# Mutating a minibinder against Cytoplasmic protein

Our target went by the name Cytoplasmic protein.

Its sequence was: MTQEKEIRWLGSSYRDLLAFPEEPRRQAGFQLGKIQAGLDPDDWKPFDTIGPGTREIRIREENGIFRVMYVTKFAEALYVLHCMQKKTQKLAPRDRLIAETRYRAIINDRKP

The starting minibinder was: MEIKELINKLFFEILGLVDDVKKKDSDFKSLSSIDDDELFVILLKAFLSNLPKNLSPENIEFIIDQVDKIIEVVRSR

Structure prediction before any mutation:
Amino acid sequence: MTQEKEIRWLGSSYRDLLAFPEEPRRQAGFQLGKIQAGLDPDDWKPFDTIGPGTREIRIREENGIFRVMYVTKFAEALYVLHCMQKKTQKLAPRDRLIAETRYRAIINDRKP
Amino acid sequence: MEIKELINKLFFEILGLVDDVKKKDSDFKSLSSIDDDELFVILLKAFLSNLPKNLSPENIEFIIDQVDKIIEVVRSR
């Protein structure tokens, strides 16, 4: 039996996901479960400019687009960097800086 | 000096600058016109540029909390 990856939530990312409306929150959980099992989510986009192996789950609902940024290339865990609702396709500078900063901190924390 | 002590020192130095700016209406009008997202980027970059480069995840979240608090002070008048 293949063991699923643990999810490690950076900073407020878990609380931010819980603040999604019910429908996108449930969908995000479902998609993250697929990633834990080694599957691709239904709608995702690479975001290597945040850091190598960074991806973004895109959840389209009637009243908005919700995004979950994550990294799964590390063997020990699925890292969730940042969760946000966006009015546009472009990642806001604030959200980019949060994700980049958390990514760098993971790299620093993993070094011996 | 520990990283959290450095972060706290920077936090209070910035709060002191904000308080000084609030005393001059023209300066505060300029500061308060910056939207929250832009102000967040400015402040977070200011912390990061004045701290060691190998910060832990815990230190990063502490800084983010401090930035959010400064923004609250700017908006609270």

Every structure here was modelled, and every verdict on binding was a prediction drawn from those models, with nothing measured.

## Trial 1: p.Leu44Asp/p.Glu61Val

We began with Leu44, in the binder's third helix, which rested on target Leu97, and Glu61, in its fourth, which touched target Gly11 and formed a salt bridge with Arg102. The check on predicted affinity came back sharply down. No reliable pose emerged. A charge beside a leucine was a plausible cause, but we could not separate the mutations. The starting design remained the running best.

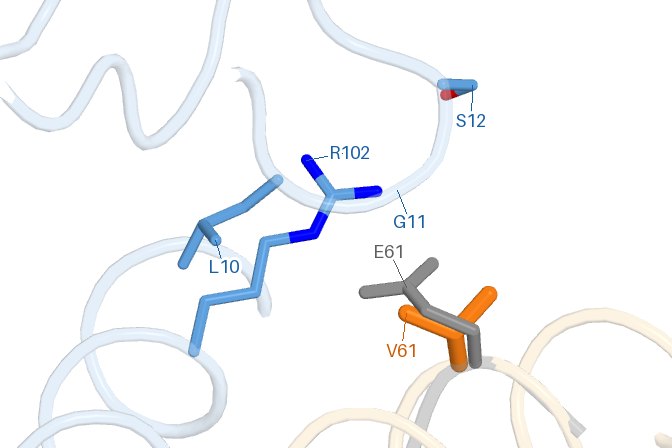
Here p.Glu61Val is overlaid on the earlier pose, with the old side chain gray, the new one orange, and target Leu10, Gly11, Ser12 and Arg102 blue. Here and below, any dashes link polar atoms that lie close in one sampled model; only those that persist from model to model count as bonds in the text.

## Trial 2: p.Ile60Tyr

Binder Ile60, in the fourth helix, sat against target Thr101. Once p.Ile60Tyr was made, the binder was predicted to grip far more loosely than the running best. Its placement became uncertain, perhaps because an aromatic ring needed more room than this spot offered. We kept isoleucine.

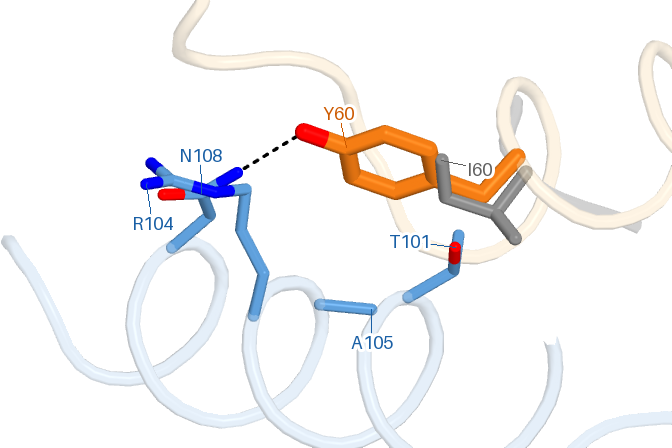
This is p.Ile60Tyr with target Thr101, Arg104, Ala105 and Asn108.

## Trial 3: p.Ser56Leu

Ser56, in the loop between those binder helices, only grazed target Ala105. Introduced into the running best, p.Ser56Leu produced a large loss in predicted binding and was dropped. There was no dependable pose, and so faint an original contact explained little. Serine often caps the start of a helix, which leucine's side chain cannot do, so the cost may have arisen within the binder.

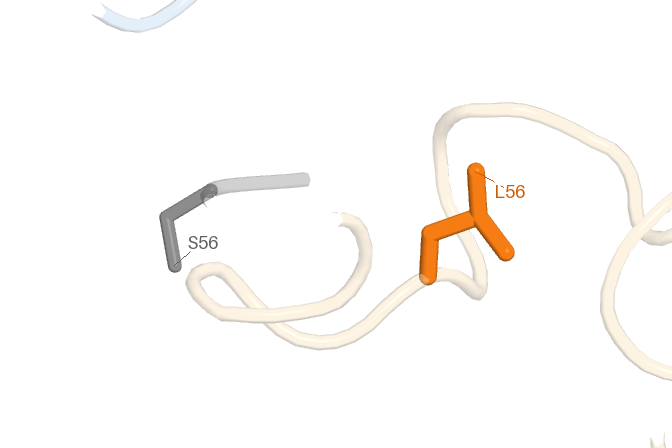
We see p.Ser56Leu laid onto the earlier pose, with no target residue near enough to draw.

## Trial 4: p.Phe40Leu/p.Glu61Lys

Phe40, in the binder's third helix, lay against target Arg94 and Ile98, while binder Glu61 met target Gly11 and Arg102. When we introduced both mutations, what we saw was much looser predicted binding. The binder adopted a different pose, in which neither new residue held a lasting contact. Lost aromatic packing or repulsion from target Arg102 could have contributed. Neither mutation was kept.

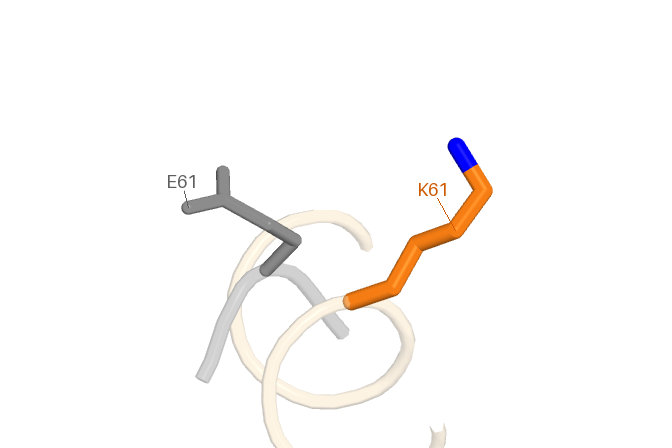
For p.Glu61Lys, the old binder is laid onto the new pose, with no target residue within drawing range.

## Trial 5: p.Val41Thr/p.Asn54Glu

Val41, in the binder's third helix, touched target Pro93, Arg94 and Leu97, and Asn54, in its loop, brushed target Asn108. Versus the running best, this pair was predicted to bind far worse, and we discarded it.

Thr41 retained only target Leu97. Glu54 leaned on target Asn108 and formed a salt bridge with target Lys111, while binder Asp68 gained one with target Arg94. One reading was that new charge pairs could not repay the lost nonpolar packing, although neither mutation was tested alone.

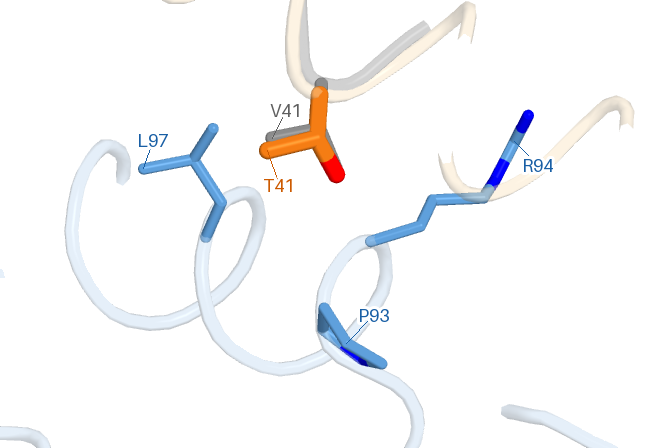
Here p.Val41Thr appears with target Pro93, Arg94 and Leu97.

## Trial 6: p.Asp37Glu/p.Ile60Val

Asp37, in the binder's third helix, lay against target Arg94, and binder Ile60 against target Thr101. Carrying both mutations, the binder formed a far weaker predicted interaction than the running best, which stayed in place. No convincing pose remained. Each mutation preserved its residue's chemistry while adding or removing a carbon, suggesting that size mattered at one or both sites.

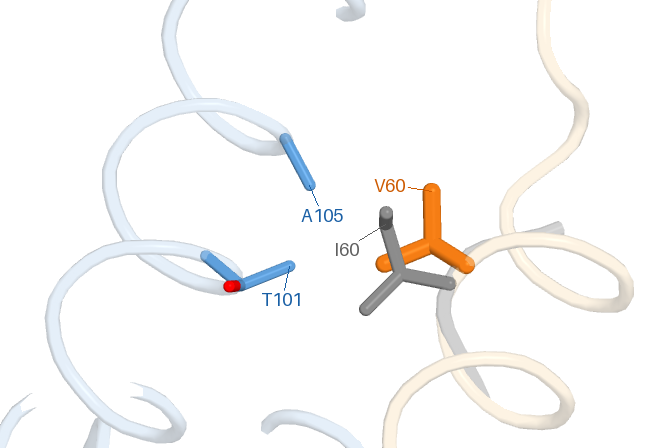
This view shows p.Ile60Val with target Thr101 and Ala105.

## Trial 7: p.Leu44Ser/p.Ile60Thr

Binder Leu44 and Ile60 supplied nonpolar contacts to target Leu97 and Thr101, respectively. With this pair, predicted affinity was flagged as steeply down. The model could not place the binder reliably, possibly because smaller, polar side chains covered the target helix poorly. We kept neither.

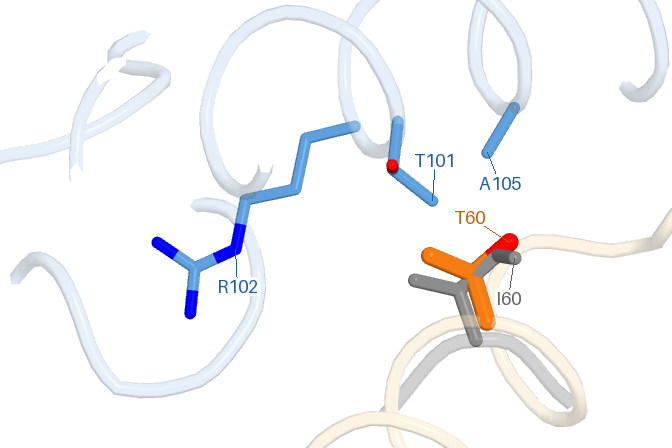
Here is p.Ile60Thr beside target Thr101, Arg102 and Ala105.

## Trial 8: p.Lys53Thr/p.Ser56Asn

In the binder's loop, Lys53 skimmed target Asn108, and Ser56 skimmed target Ala105. Once both mutations were made, the binder was expected to grip more tightly, and it became the running best.

Thr53 made a backbone hydrogen bond to target Asn108, while Asn56 lightly touched target Ala105 and Asp109. The loop may have settled into a more suitable shape, with asparagine, unlike leucine, still able to cap the helix. The credit belonged to the pair.

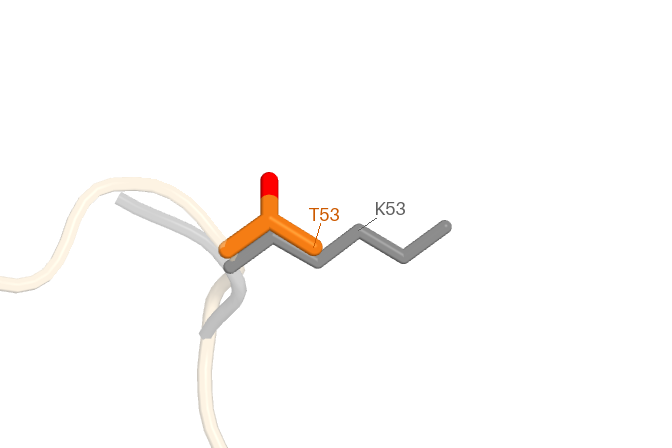
We see p.Lys53Thr, with no target residue close enough to draw.

## Trial 9: p.Phe40Glu/p.Leu48Ala

Along the binder's third helix, Phe40 covered target Arg94 and Ile98, and Leu48 met target Thr101. Introduced into the running best, these mutations produced a heavy loss in computed binding and were set aside. No trustworthy pose survived. Both removed nonpolar bulk, and any attraction between Glu40 and target Arg94 apparently failed to compensate.

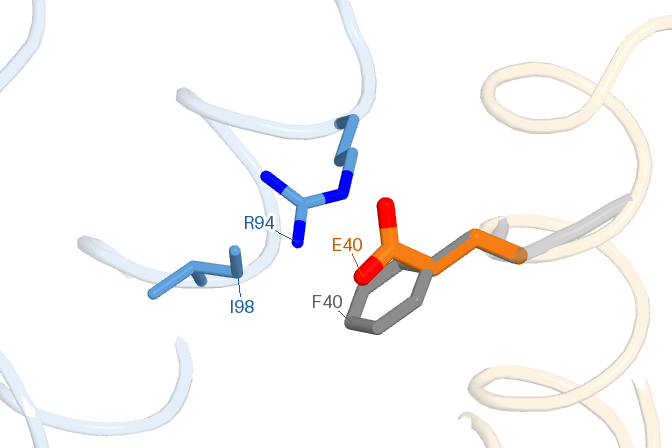
Here p.Phe40Glu is overlaid on the earlier pose, beside target Arg94 and Ile98.

## Trial 10: p.Asn54Asp

Asn54, in the binder's loop, made only glancing contact with target Asn108. When we introduced p.Asn54Asp, what we saw was roughly steady predicted binding. Asp54 touched the same residue just as lightly, so a similar shape with an added charge seemed to matter little here. The running best kept asparagine.

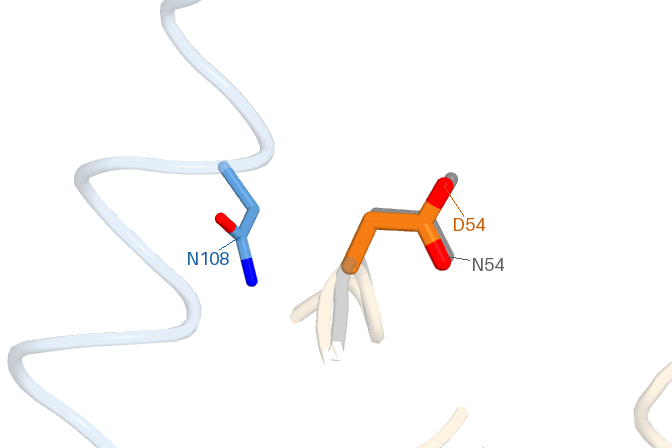
This is p.Asn54Asp next to target Asn108.

## Trial 11: p.Asp37Pro/p.Phe40Ser

In the running best, Asp37 both touched target Arg94 and formed a salt bridge with it, while binder Phe40 lay on target Arg94 and Ile98. Carrying this pair, the binder formed a much weaker modelled interaction. It had no settled pose. Losing the charge, losing the ring or constraining the backbone with proline could each have hurt, and we dropped the pair.

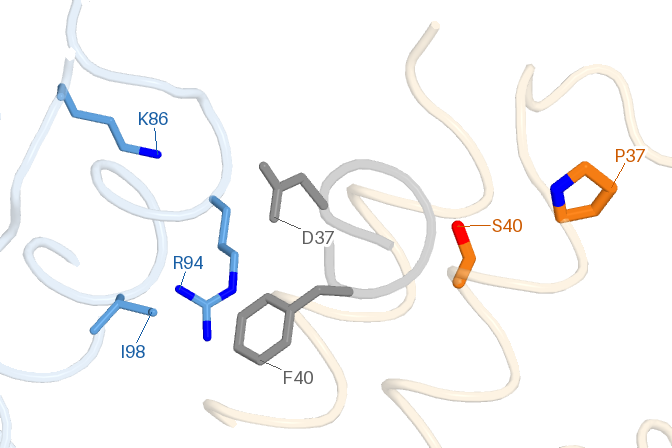
The pair p.Asp37Pro/p.Phe40Ser is laid onto the earlier pose, with target Lys86, Arg94 and Ile98.

## Trial 12: p.Ile60Thr

Binder Ile60, still against target Thr101, now became threonine on its own. Versus the running best, the variant was predicted to bind far worse and was rejected. Its position on the target was unresolved. Taken with the tyrosine result and the pair containing valine, this suggested a need for both isoleucine's size and its nonpolar character.

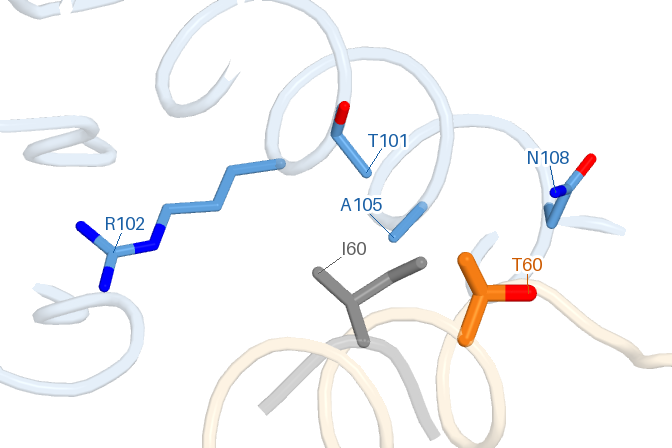
Here p.Ile60Thr is superimposed on the earlier pose, with target Thr101, Arg102, Ala105 and Asn108.

## Trial 13: p.Ile64Lys

Ile64, in the binder's fourth helix, scarcely reached target Arg102. For p.Ile64Lys, the affinity prediction came back far down, so isoleucine stayed. We had no reliable pose to inspect. Lysine might have been repelled by that arginine, or might have disturbed the binder's own packing.

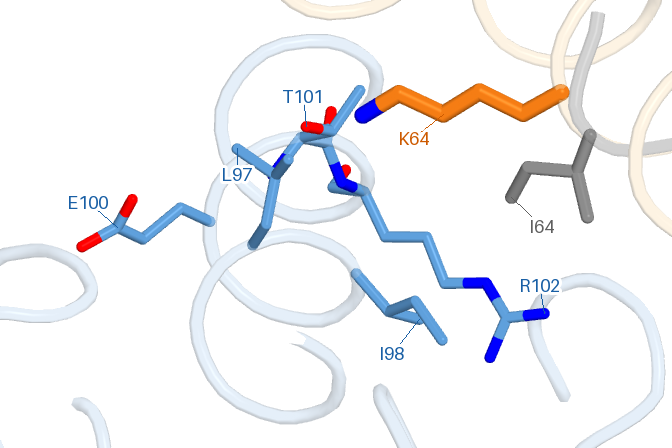
We see p.Ile64Lys on the earlier pose, with target Leu97, Ile98, Glu100, Thr101 and Arg102.

## Trial 14: p.Thr53Lys/p.Pro57Lys

Binder Thr53 had its backbone hydrogen bond to target Asn108, and Pro57, opening the binder's fourth helix, rested on target Ala105 and Asp109. Once both became lysine, the predicted grip was far looser than that of the running best. No credible pose appeared. Reverting position 53 may have undone the loop's fit, but replacing proline could also have contributed. Neither mutation went forward.

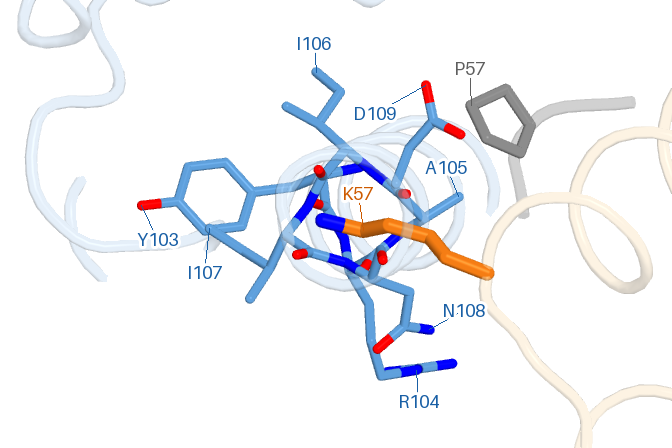
This overlay on the earlier pose shows p.Pro57Lys with the target stretch from Tyr103 to Asp109.

## Trial 15: p.Asn54Ser/p.Pro57Lys

Binder Asn54 brushed target Asn108, and binder Pro57 still sat on target Ala105 and Asp109. Introduced into the running best, this pair produced a loss in predicted binding and was not kept.

Ser54 remained a faint contact. Lys57 lay against target Leu10, Ala105 and Asp109, adding a backbone hydrogen bond and a salt bridge to Asp109. These contacts looked attractive and did not explain the loss.

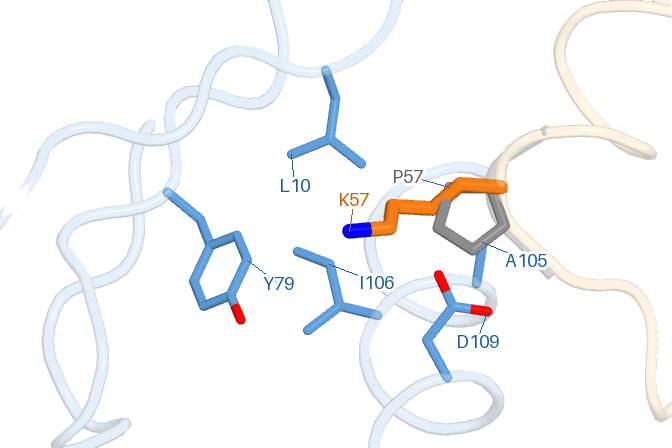
Here p.Pro57Lys appears among target Leu10, Tyr79, Ala105, Ile106 and Asp109.

## Trial 16: p.Glu61Ala

Binder Glu61 touched Gly11 in a target loop and formed its salt bridge with target Arg102. When we introduced p.Glu61Ala, what we saw was tighter predicted binding, giving us a new running best.

Ala61 only grazed target Gly11, and the salt bridge was gone. Perhaps a small, helix-favoring residue suited this spot better than a charged one that had to shed water. Valine and lysine had each arrived with another mutation, so those losses had never established a need for glutamate.

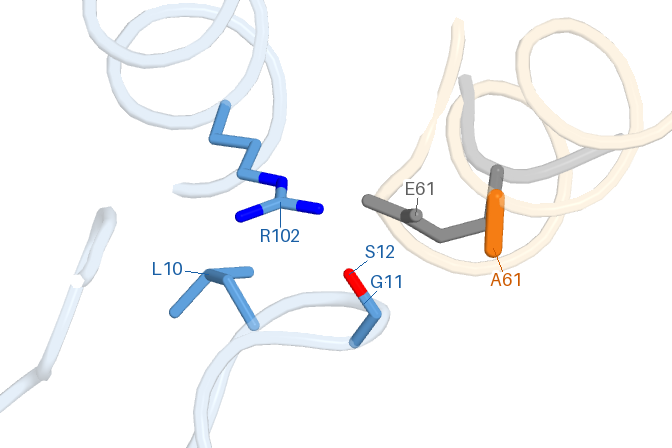
This is p.Glu61Ala with target Leu10, Gly11, Ser12 and Arg102.

## Trial 17: p.Pro57Thr/p.Asp68Glu

Binder Pro57 now touched target Leu10, Ala105 and Asp109, while Asp68, farther along the same binder helix, had no consistent target contact. Versus the running best, the pair was predicted to bind better, and we kept it.

Thr57 preserved proline's contacts, reached target Ile106, and hydrogen-bonded to target Asp109 through both backbone and side chain. Glu68 formed a salt bridge with target Arg94, and binder Ile60 gained contact with target Ala105. Threonine offers a hydroxyl and a backbone NH that proline lacks, and glutamate reaches farther than aspartate, so either or both could have helped.

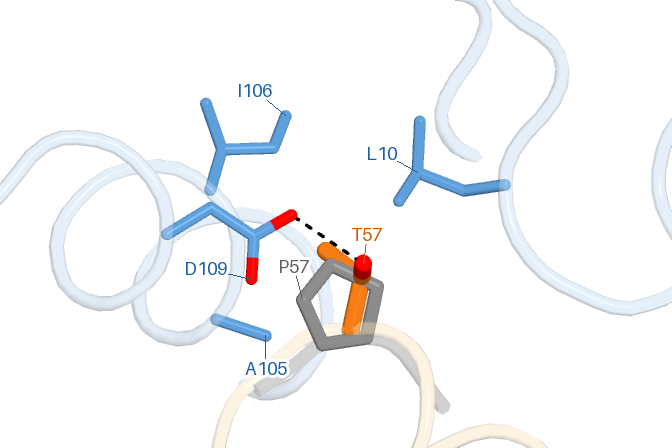
We see p.Pro57Thr with target Leu10, Ala105, Ile106 and Asp109.

## The design carrying p.Lys53Thr/p.Ser56Asn/p.Pro57Thr/p.Glu61Ala/p.Asp68Glu

This was the best design overall, predicted to bind far better than the start, with a confidently modelled interface.

Its sequence was: MEIKELINKLFFEILGLVDDVKKKDSDFKSLSSIDDDELFVILLKAFLSNLPTNLNTENIAFIIDQVEKIIEVVRSR

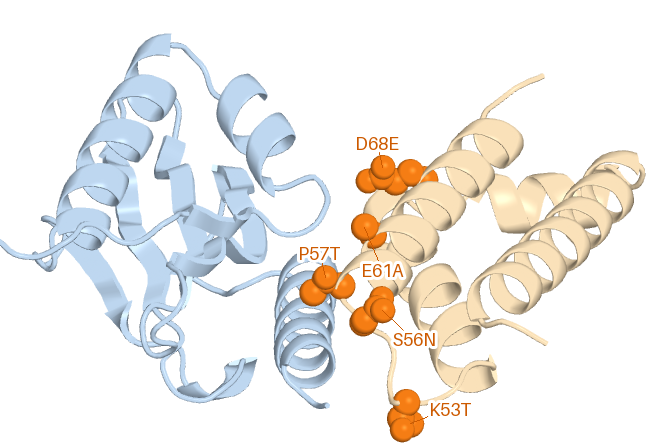
The whole complex shows the target in pale blue, the binder in pale orange, and side chains changed from the start as orange spheres.

So what did this target want? The predictions favored a nonpolar binder face along its helix: aromatic Phe40 on target Arg94 and Ile98, Val41 on target Pro93 and Arg94, Leu44 and the long side chain of Lys45 on target Leu97, and Leu48 and Ile60 on target Thr101. The evidence was clearest for binder Ile60, the only one of these mutated alone.

Around that face, they favored well-placed polar contacts: acidic binder residues 37 and 68 for target Arg94, backbone hydrogen bonds from binder Thr53 and Leu55 to target Asn108, and a compact hydrogen-bonding residue at binder position 57 for target Asp109. Alanine was preferred to glutamate at binder position 61.

In the binder, the predictions argued against tyrosine or threonine at 60, leucine at 56 and lysine at 64, and, from paired mutations only, against lysine at 57 or a smaller, more polar face. They also cautioned against judging a design by its salt bridges, since some variants gained them and fell back, while another gave one up and advanced.